Reading mutations in an antibody against a Gluconobacter protein

The target is a UPF0033 domain-containing protein from Gluconobacter.

Target sequence: MTKNDINVLDVRHLICPMTTVHVRLRLDNMTSGEVINILVKGEEPRRNVASSIRSLGHEILETSGTSEAAEDYCFRVVKA

Starting antibody Fv, numbered sequentially along each chain: VH: QVQLVQSGAEVKKPGASVKVSCKASGYTFTNDAVNWVRQAPGQGLEWMGLIAAKYGLINYAQKLQGRVTMTTDTSTSTAYMELRSLRSDDTAVYYCARRRVMREELYWGQGTLVTVSS VL: DIQMTQSPSSLSASVGDRVTITCKASQNIDDQLGWYQQKPGKAPKRLIYSANKLESGVPSRFSGSGSGTEFTLTISNLQPEDFATYYCQQYDIVPYTFGQGTKLEIK

Computed backbone of the complex, before any changes:
């Protein structure tokens, strides 16, 4: 119930390739079935992070905009 | 073999509510992502929202925000969509579409006609 | 919201023809696009997912292509059962919007 709300990775302050590096490192340290929200900023990081997550075999349940700023996105991801 | 069976057609008056069910058989409901899609007569498909309850995910189309509630009951492998404060332009066939997370296969219910007559 | 624009809105063709339906997204959706077939009175059936991957049991005369903002469904060697309405849907960013549909009719 509440465990999904505490697992967040915010990479909005990073520039590629560091965004995808941090995302991969976090997912590698998770166990199968765990959920994480990943916050990115900008279209280029959104595309690169989403592509990286999918190529690693994880599932993006949804991508949504945030209310905080234009071009802020949240991926809700299930670790494979 | 997987089958999704939806509840029967309903006729409602404006201001009422409707609750459509979508029951899975042929597999145990566990990790489903359930989308609800509606289609007004002679019109295209409209996404209403999704629920993946195991993962704490519910997202409704903004135009329906405040009027729609989606739930699941894992013990009966049934998903529900309730639409409140019905208007005549809510007349449509309502579909559920279910996919297991981490699987590709997508299953559709047969649809439920909801008619809202003024 | 991402708008999905299909063209043409309707199309007439004969059995044996090759037809092409296009779908444009208002934003880059990578390959997160599905193609659906719907016959009157029936639920939609997904034919293609991830822009170009064929659903199990769908004949190989159906194919999809594209990525980013422009996508194409091609139906080769049209059969009588292929006359239906076709929709694209993006599932990259909620809300998961559909195109307005393309009605494929027998000439």
């Amino acid at each position: 119930m509440t465990k999904n709300d505490i697992n967040v990775l915010d990479v909005r302050h990073l520039i590629c390739p560091m965004t995808t590096v941090h995302v991969r490192l976090r997912l590698d340290n998770m166990t199968s079935g765990e959920v994480i929200n990943i916050l990115v900023k900008g279209e280029e990081p959104r595309r690169n992070v989403a592509s990286s997550i999918r190529s690693l075999g994880h599932e993006i349940l949804e991508t949504s905009g945030t209310s905080e700023a234009a071009e802020d996105y949240c991926f809700r991801v299930v670790k494979a | 073999q997987v089958q999704l069976v939806q509840s029967g057609a309903e006729v409602k008056k404006p201001g009422a509510s409707v609750k459509v069910s979508c029951k899975a058989s042929g597999y145990t409901f566990t990790n489903d992502a359930v989308n609800w899609v509606r289609q007004a007569p002679g019109q295209g498909l409209e996404w209403m929202g999704l629920i993946a309850a195991k993962y704490g995910l519910i997202n409704y189309a903004q135009k329906l925000q405040g009027r729609v509630t989606m739930t699941t009951d894992t013990s009966t492998s049934t998903a529900y969509m309730e639409l409140r404060s019905l208007r005549s332009d809510d007349t449509a066939v309502y579909y559920c579409a279910r996919r297991r997370v981490m699987r590709e296969e997508l299953y559709w219910g047969q649809g439920t006609l909801v008619t809202v007559s003024s | 919201d991402i708008q999905m624009t299909q063209s043409p809105s309707s199309l007439s063709a004969s059995v044996g023809d090759r037809v092409t339906i296009t779908c444009k997204a208002s934003q880059n959706i990578d390959d997160q696009l599905g193609w659906y077939q719907q016959k009157p009175g029936k639920a939609p059936k997904r034919l293609i997912y991830s822009a170009n991957k064929l659903e199990s049991g769908v004949p190989s005369r159906f194919s999809g292509s594209g990525s980013g903002t422009e996508f194409t469904l091609t139906i080769s060697n049209l059969q009588p059962e292929d006359f239906a309405t076709y929709y694209c849907q993006q599932y990259d960013i909620v809300p998961y919007t559909f195109g307005q549909g393309t009605k494929l009719e027998i000439k």

Every structure and outcome here is a computed prediction, and no binding has been measured.

Problem: What does heavy-chain A33K do to the starting design?

Solution: With A33K, the antibody is expected to be a stronger binder, and it becomes the current lead. Alanine at this CDR-H1 position makes no lasting contact. The longer, positive lysine forms a salt bridge with target Glu59, rests against target Leu61 and hydrogen bonds to its backbone, which probably explains the gain.

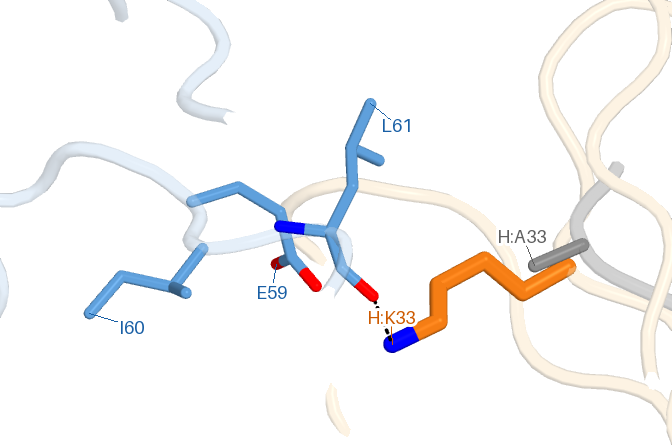
Heavy-chain A33K, with the old side chain in gray, the new one in orange, and target Glu59, Ile60 and Leu61 in blue. Dashes in these pictures mark polar contacts in a single prediction; the text follows the consensus of the predictions, so the two can differ.

Problem: How does an aromatic ring fare there, in heavy-chain K33F?

Solution: K33F is expected to be a weaker binder, so lysine stays. Phenylalanine lies against target Glu59 and Leu61 but offers neither a charge nor a hydrogen bond donor. Two light-chain hydrogen bonds to target Thr63 also disappear. Bulk alone seems a poor substitute for lysine's polar tip.

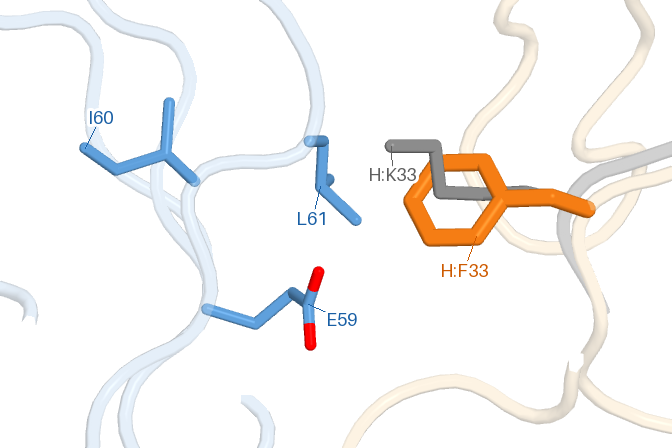
Heavy-chain K33F beside target Glu59, Ile60 and Leu61.

Problem: What follows from light-chain Q27Y + D92P?

Solution: The pair is expected to give a weaker binder and is set aside. In CDR-L1, tyrosine turns a glancing contact into hydrogen bonds with target Glu43, Arg46 and Tyr73. In CDR-L3, however, proline gives up aspartate's salt bridges to target Arg46 and Arg54, and heavy-chain Lys33 loses its bridge too. The lost charge pairs may outweigh the new bonds, though the two mutations cannot be judged separately.

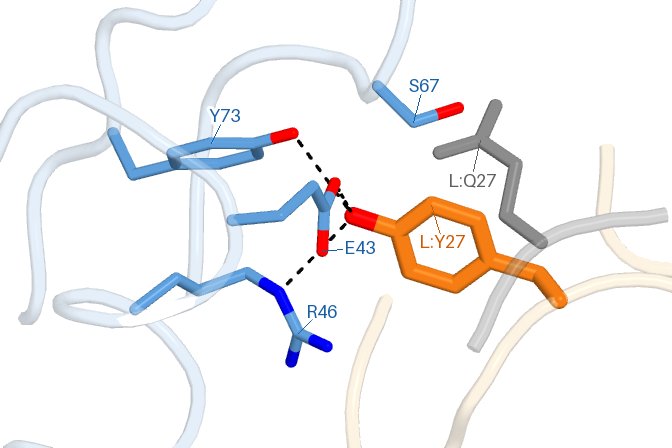
Light-chain Q27Y with target Glu43, Arg46, Ser67 and Tyr73.

Problem: How does heavy-chain N59H + light-chain D92Y compare with the current lead?

Solution: This variant is expected to be a much weaker binder. Histidine in CDR-H2 only grazes target Glu62, where asparagine makes a hydrogen bond. Tyrosine hydrogen bonds to target Arg46 and leans on Thr63, but both of aspartate's salt bridges are gone. Removing that negative charge is again a plausible cost, although either mutation could contribute.

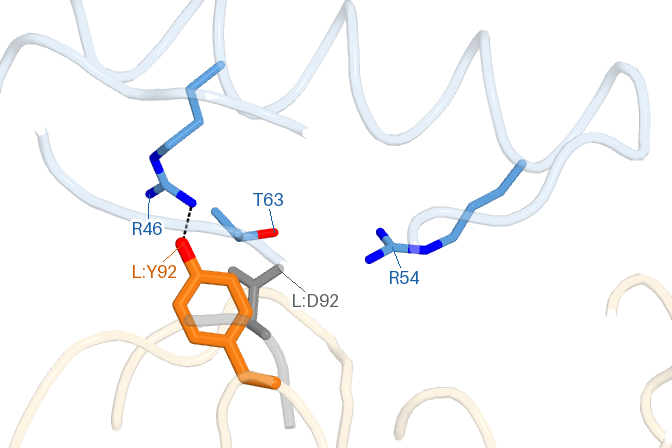
Light-chain D92Y with target Arg46, Arg54 and Thr63.

Problem: What happens in CDR-H3 with heavy-chain V101H?

Solution: A much weaker binder is expected from V101H. Valine sits against target Glu59 and Leu61, whereas histidine finds no stable contact, and heavy-chain Lys33 loses its salt bridge. The larger, more polar ring probably fits badly in a space suited to a compact hydrophobic group.

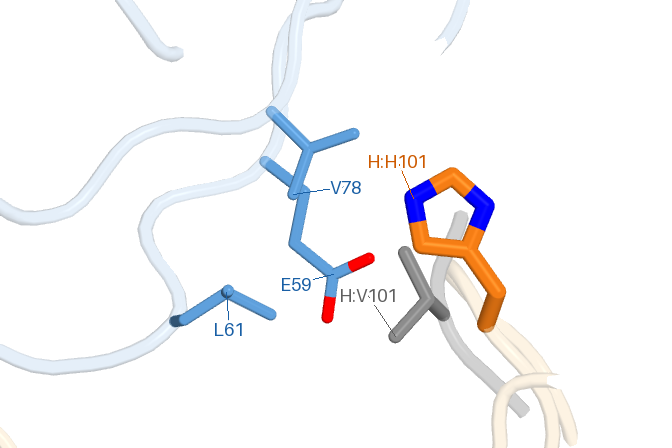
Heavy-chain V101H near target Glu59, Leu61 and Val78.

Problem: What does reversing a charge with light-chain D30K do?

Solution: D30K is expected to be a far weaker binder. In the current lead, this CDR-L1 aspartate lies against target Arg47. The variant cannot be placed reliably on the target, so its contacts are unknown. Repulsion between lysine and the nearby target arginines is a reasonable guess.

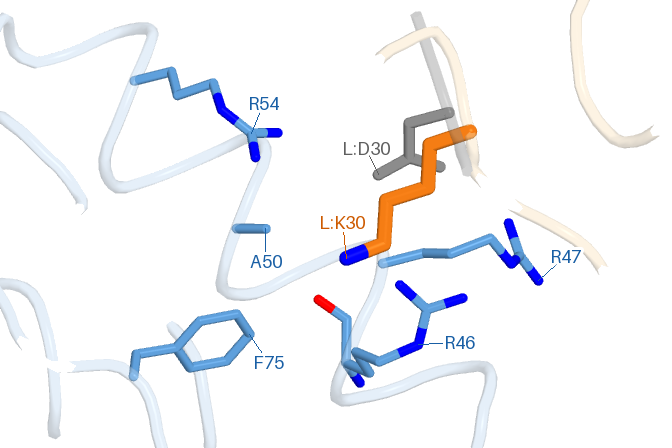
Light-chain D30K, overlaid on the earlier design's pose, with target Arg46, Arg47, Ala50, Arg54 and Phe75.

Problem: What comes of heavy-chain N59R + light-chain D30T + light-chain I93V?

Solution: Together they are expected to make a comparable binder, and the current lead stays. Arginine replaces a hydrogen bond to target Glu62 with a salt bridge, threonine keeps the contact with target Arg47, and valine holds target Thr63 and Tyr73 while releasing Arg46. Each mutation may be neutral, or their effects may cancel.

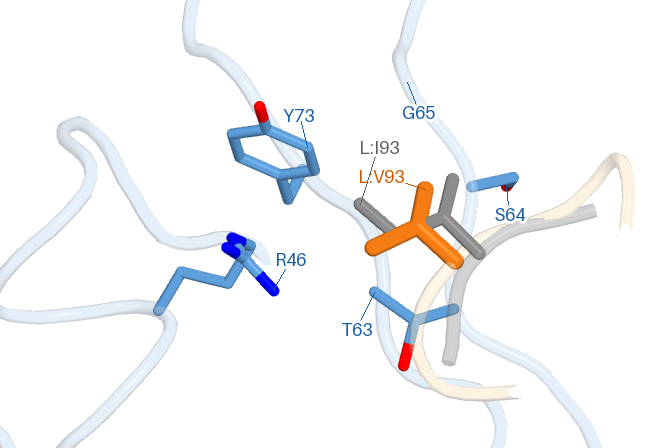
Light-chain I93V with target Arg46, Thr63, Ser64, Gly65 and Tyr73.

Problem: How does a neutral polar side chain fare in heavy-chain K33N?

Solution: K33N is expected to be a weaker binder. Asparagine just brushes target Leu61, with neither the bond to its backbone nor the bridge to target Glu59. Taken with the phenylalanine variant, this suggests that the position benefits from reach and positive charge together.

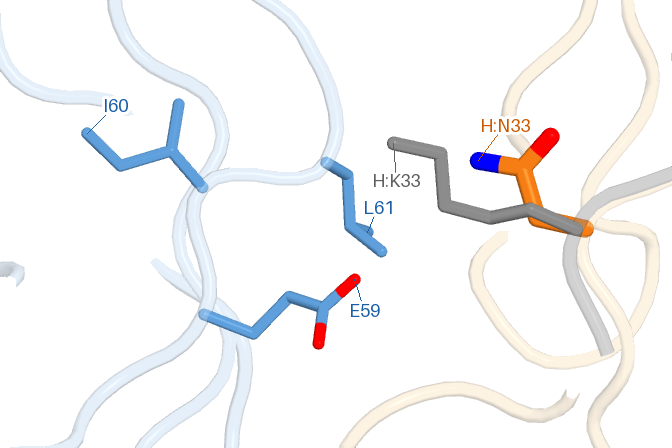
Heavy-chain K33N beside target Glu59, Ile60 and Leu61.

Problem: What does light-chain I93V do by itself?

Solution: Alone, I93V leaves predicted binding about the same and is not adopted. The shorter CDR-L3 side chain keeps target Thr63 but loses Arg46 and Tyr73, while heavy-chain Val101 picks up target Val78. The position appears to tolerate one carbon fewer when it stays hydrophobic.

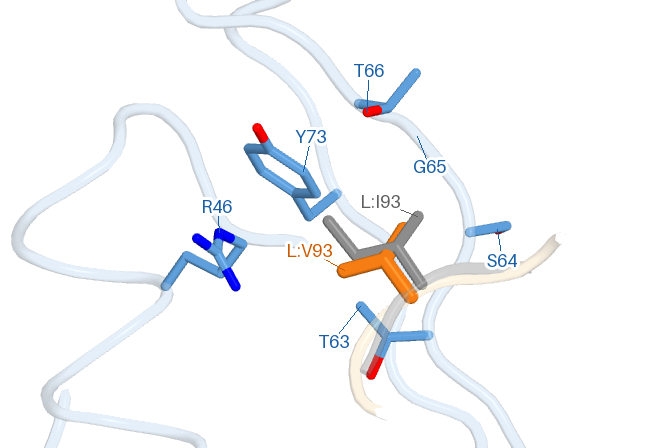
Light-chain I93V with target Arg46, Thr63, Ser64, Gly65, Thr66 and Tyr73.

Problem: What is the effect of heavy-chain L57F in CDR-H2?

Solution: L57F is expected to yield a weaker binder. Phenylalanine touches target Leu61 and Glu62 just as leucine does, so its own contacts do not explain the result. Heavy-chain Val101 loses contact with target Leu61, hinting that the ring may disturb nearby packing.

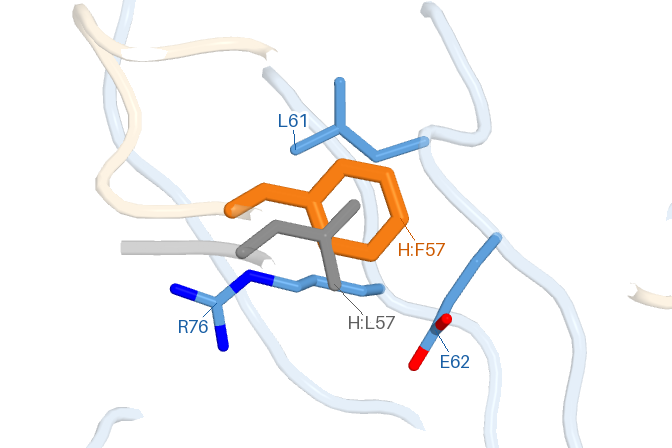
Heavy-chain L57F with target Leu61, Glu62 and Arg76.

Problem: Where does light-chain N28T + I93D leave the design?

Solution: This variant is expected to be a weaker binder. In CDR-L1, a backbone hydrogen bond to target Arg46 is lost and contact with Arg47 fades. Aspartate gives up nearly all of isoleucine's packing, and its two neighbours lose their backbone hydrogen bonds to target Thr63. A charge in this hydrophobic spot may unsettle CDR-L3, but neither mutation is tested alone.

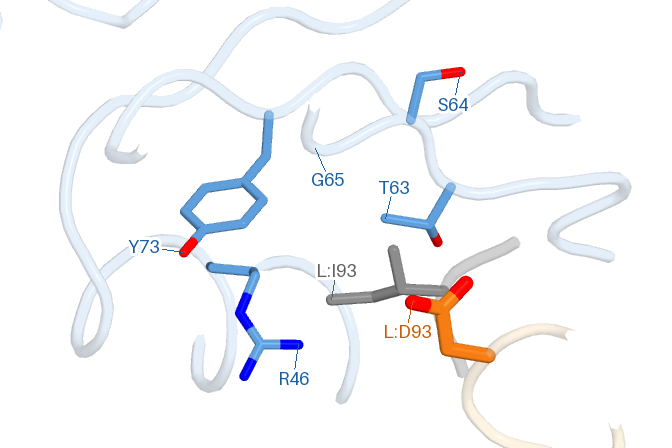
Light-chain I93D with target Arg46, Thr63, Ser64, Gly65 and Tyr73.

Problem: What happens when light-chain Y96N removes a ring from CDR-L3?

Solution: Y96N is expected to be a similar binder, leaving the current lead in place. Tyrosine only skims target Leu61, Glu62 and Thr63, so probably little is lost when asparagine fails to engage them. Heavy-chain Lys33 also drops its salt bridge with no evident cost, a warning against reading too much into one contact.

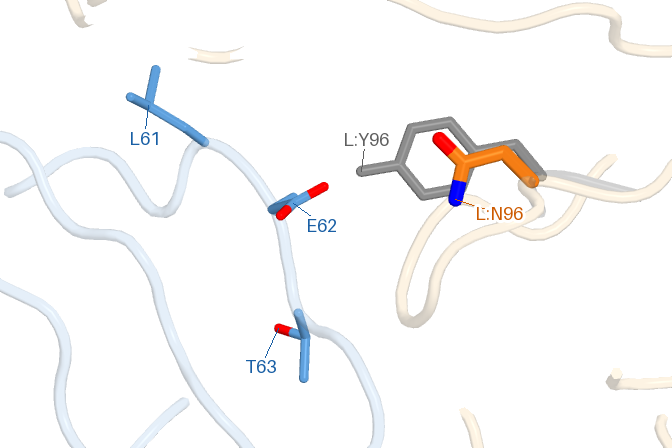
Light-chain Y96N near target Leu61, Glu62 and Thr63.

Problem: And when light-chain Y96W enlarges that ring?

Solution: With Y96W, expected binding is again about unchanged, and tyrosine stays. Tryptophan scarcely reaches target Leu61, and some packing shifts elsewhere. Since smaller and larger residues fare alike, this position seems to contribute little.

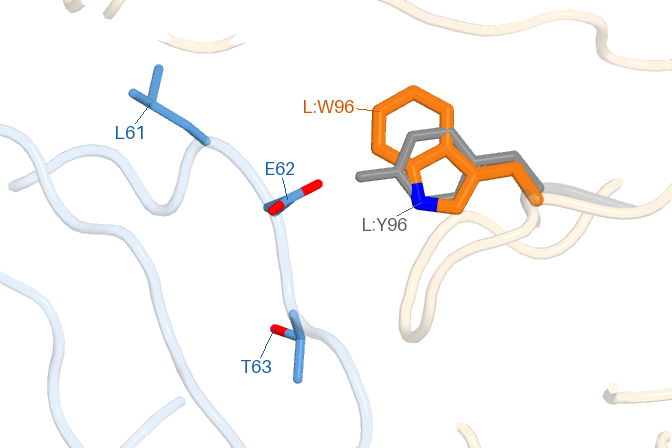
Light-chain Y96W near target Leu61, Glu62 and Thr63.

Problem: What results from heavy-chain L57F + heavy-chain R99K + light-chain D92E?

Solution: The combination is expected to be a stronger binder, and all three mutations enter the current lead. Phenylalanine touches target Glu62 and Arg76 but leaves Leu61. Lysine in CDR-H3 preserves arginine's salt bridge to target Glu59. Glutamate keeps both bridges to target Arg46 and Arg54, though the backbone bond to Thr63 goes, and light-chain Gln27 gains a hydrogen bond to target Glu43. Because L57F alone is unfavorable, the gain may come from resizing the charged side chains, but no single mutation can be credited.

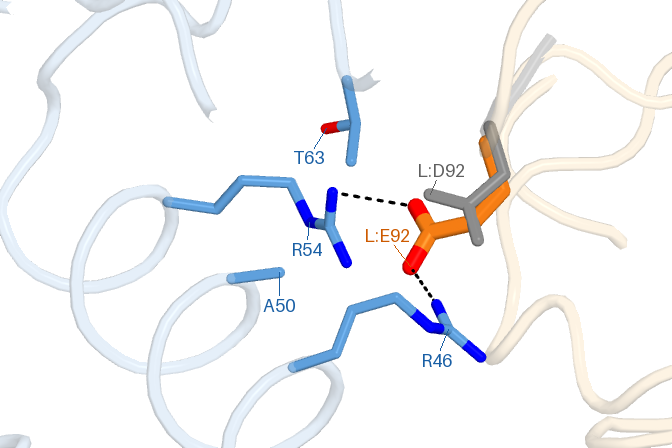
Light-chain D92E with target Arg46, Ala50, Arg54 and Thr63.

Problem: How does light-chain Q32Y affect this lead?

Solution: Q32Y is expected to produce a weaker binder. Glutamine in CDR-L1 rests against target Arg54. Tyrosine adds a hydrogen bond to that arginine, and light-chain Asp31 gains a salt bridge to it. Yet light-chain Glu92 loses its own bridge there, and light-chain Gln27 its bond to target Glu43. The new contacts may displace more useful ones.

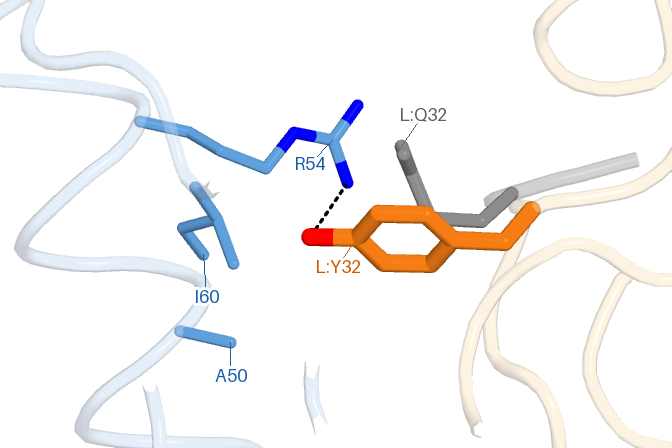
Light-chain Q32Y with target Ala50, Arg54 and Ile60.

Problem: What does heavy-chain F57L + light-chain V94T do?

Solution: This pair is expected to make a stronger binder and joins the current lead. The restored leucine regains target Leu61 while keeping Glu62 and Arg76. Threonine in CDR-L3 resembles valine in shape but carries a hydroxyl, retaining the backbone pairing with target Thr63 and adding a hydrogen bond to that residue's backbone. Either mutation could account for the gain, which comes although heavy-chain Lys33 loses its salt bridge.

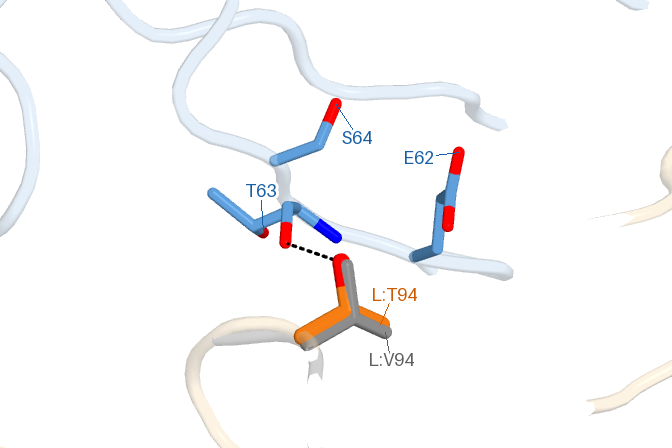
Light-chain V94T with target Glu62, Thr63 and Ser64.

Problem: What follows from heavy-chain K33E + heavy-chain G56S + light-chain E92D?

Solution: The variant is expected to be a much weaker binder. Heavy-chain Glu33 loses lysine's hold on target Leu61 and brings a negative charge close to target Glu59. Serine in CDR-H2, like glycine, hardly meets target Arg76, and light-chain Asp92 keeps both salt bridges, though not the current lead's backbone bond to target Thr63. Charge repulsion is the likeliest cause, but this variant does not isolate it.

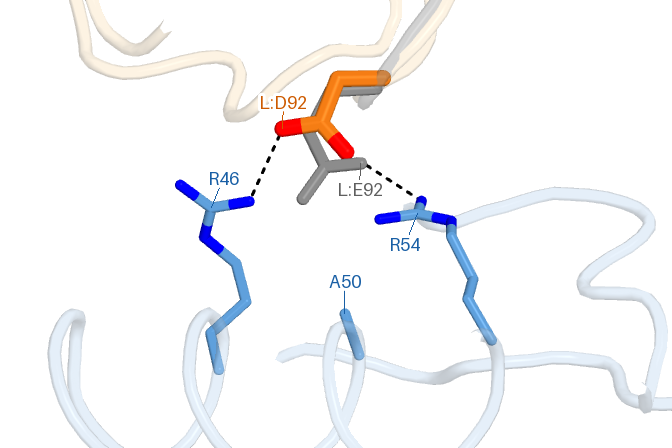
Light-chain E92D with target Arg46, Ala50 and Arg54.

Problem: How does heavy-chain Y55M + light-chain D30Y + light-chain I93T fare?

Solution: A weaker binder is expected, so the current lead stands. Methionine in CDR-H2 reproduces tyrosine's contacts with target Val35, Leu61 and Val78. Light-chain Tyr30 trades aspartate's salt bridge, now with target Arg54, for hydrogen bonds to Glu43 and packing against Arg46 and Arg47. Threonine touches target Ser64 instead of Arg46, Thr63 and Tyr73. The lost charge pair and hydrophobic contacts may both matter.

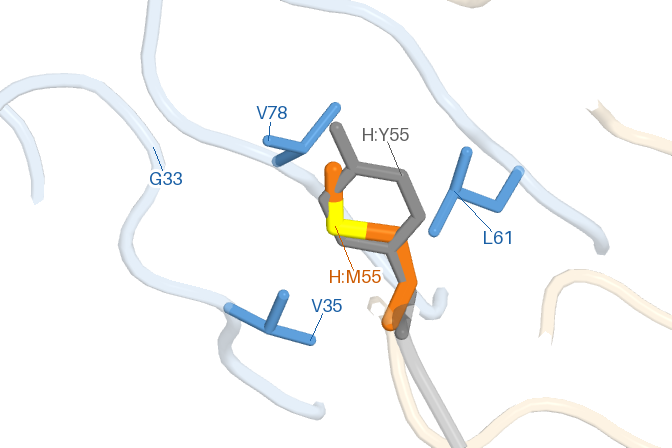
Heavy-chain Y55M with target Gly33, Val35, Leu61 and Val78.

The best design overall carries heavy-chain A33K + R99K and light-chain D92E + V94T. It has a confidently predicted interface and is expected to be a much stronger binder than the starting antibody.

Final sequence: VH: QVQLVQSGAEVKKPGASVKVSCKASGYTFTNDKVNWVRQAPGQGLEWMGLIAAKYGLINYAQKLQGRVTMTTDTSTSTAYMELRSLRSDDTAVYYCARKRVMREELYWGQGTLVTVSS VL: DIQMTQSPSSLSASVGDRVTITCKASQNIDDQLGWYQQKPGKAPKRLIYSANKLESGVPSRFSGSGSGTEFTLTISNLQPEDFATYYCQQYEITPYTFGQGTKLEIK

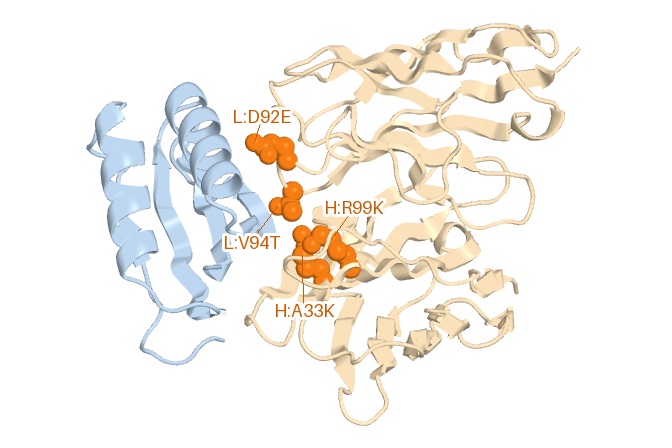
The whole final complex, with the target in pale blue, the binder in pale orange and the side chains that differ from the start as orange spheres.

Against this target, the predictions favor matching two oppositely charged patches. Near target Glu59, they favor heavy-chain Lys99 for a salt bridge and heavy-chain Lys33 for reaching the backbone of target Leu61. Facing target Arg46 and Arg54, they favor an acidic residue at light-chain position 92, glutamate in the best design, supported by light-chain Asp30.

Heavy-chain Tyr55, Leu57, Val101 and Met102 cover the hydrophobic surface around target Leu61 and Val78, while heavy-chain Asn59 gives target Glu62 a polar partner. Along target Thr63, the predictions favor isoleucine or valine at light-chain position 93, followed by a threonine that pairs with the target's backbone. Light-chain position 96 appears permissive.

They disfavor like charges near either patch, histidine at heavy-chain position 101, and combinations that remove the acid at light-chain position 92 or make its neighbour at 93 polar. They also disfavor aromatic replacements whose new hydrogen bonds come at the expense of existing salt bridges.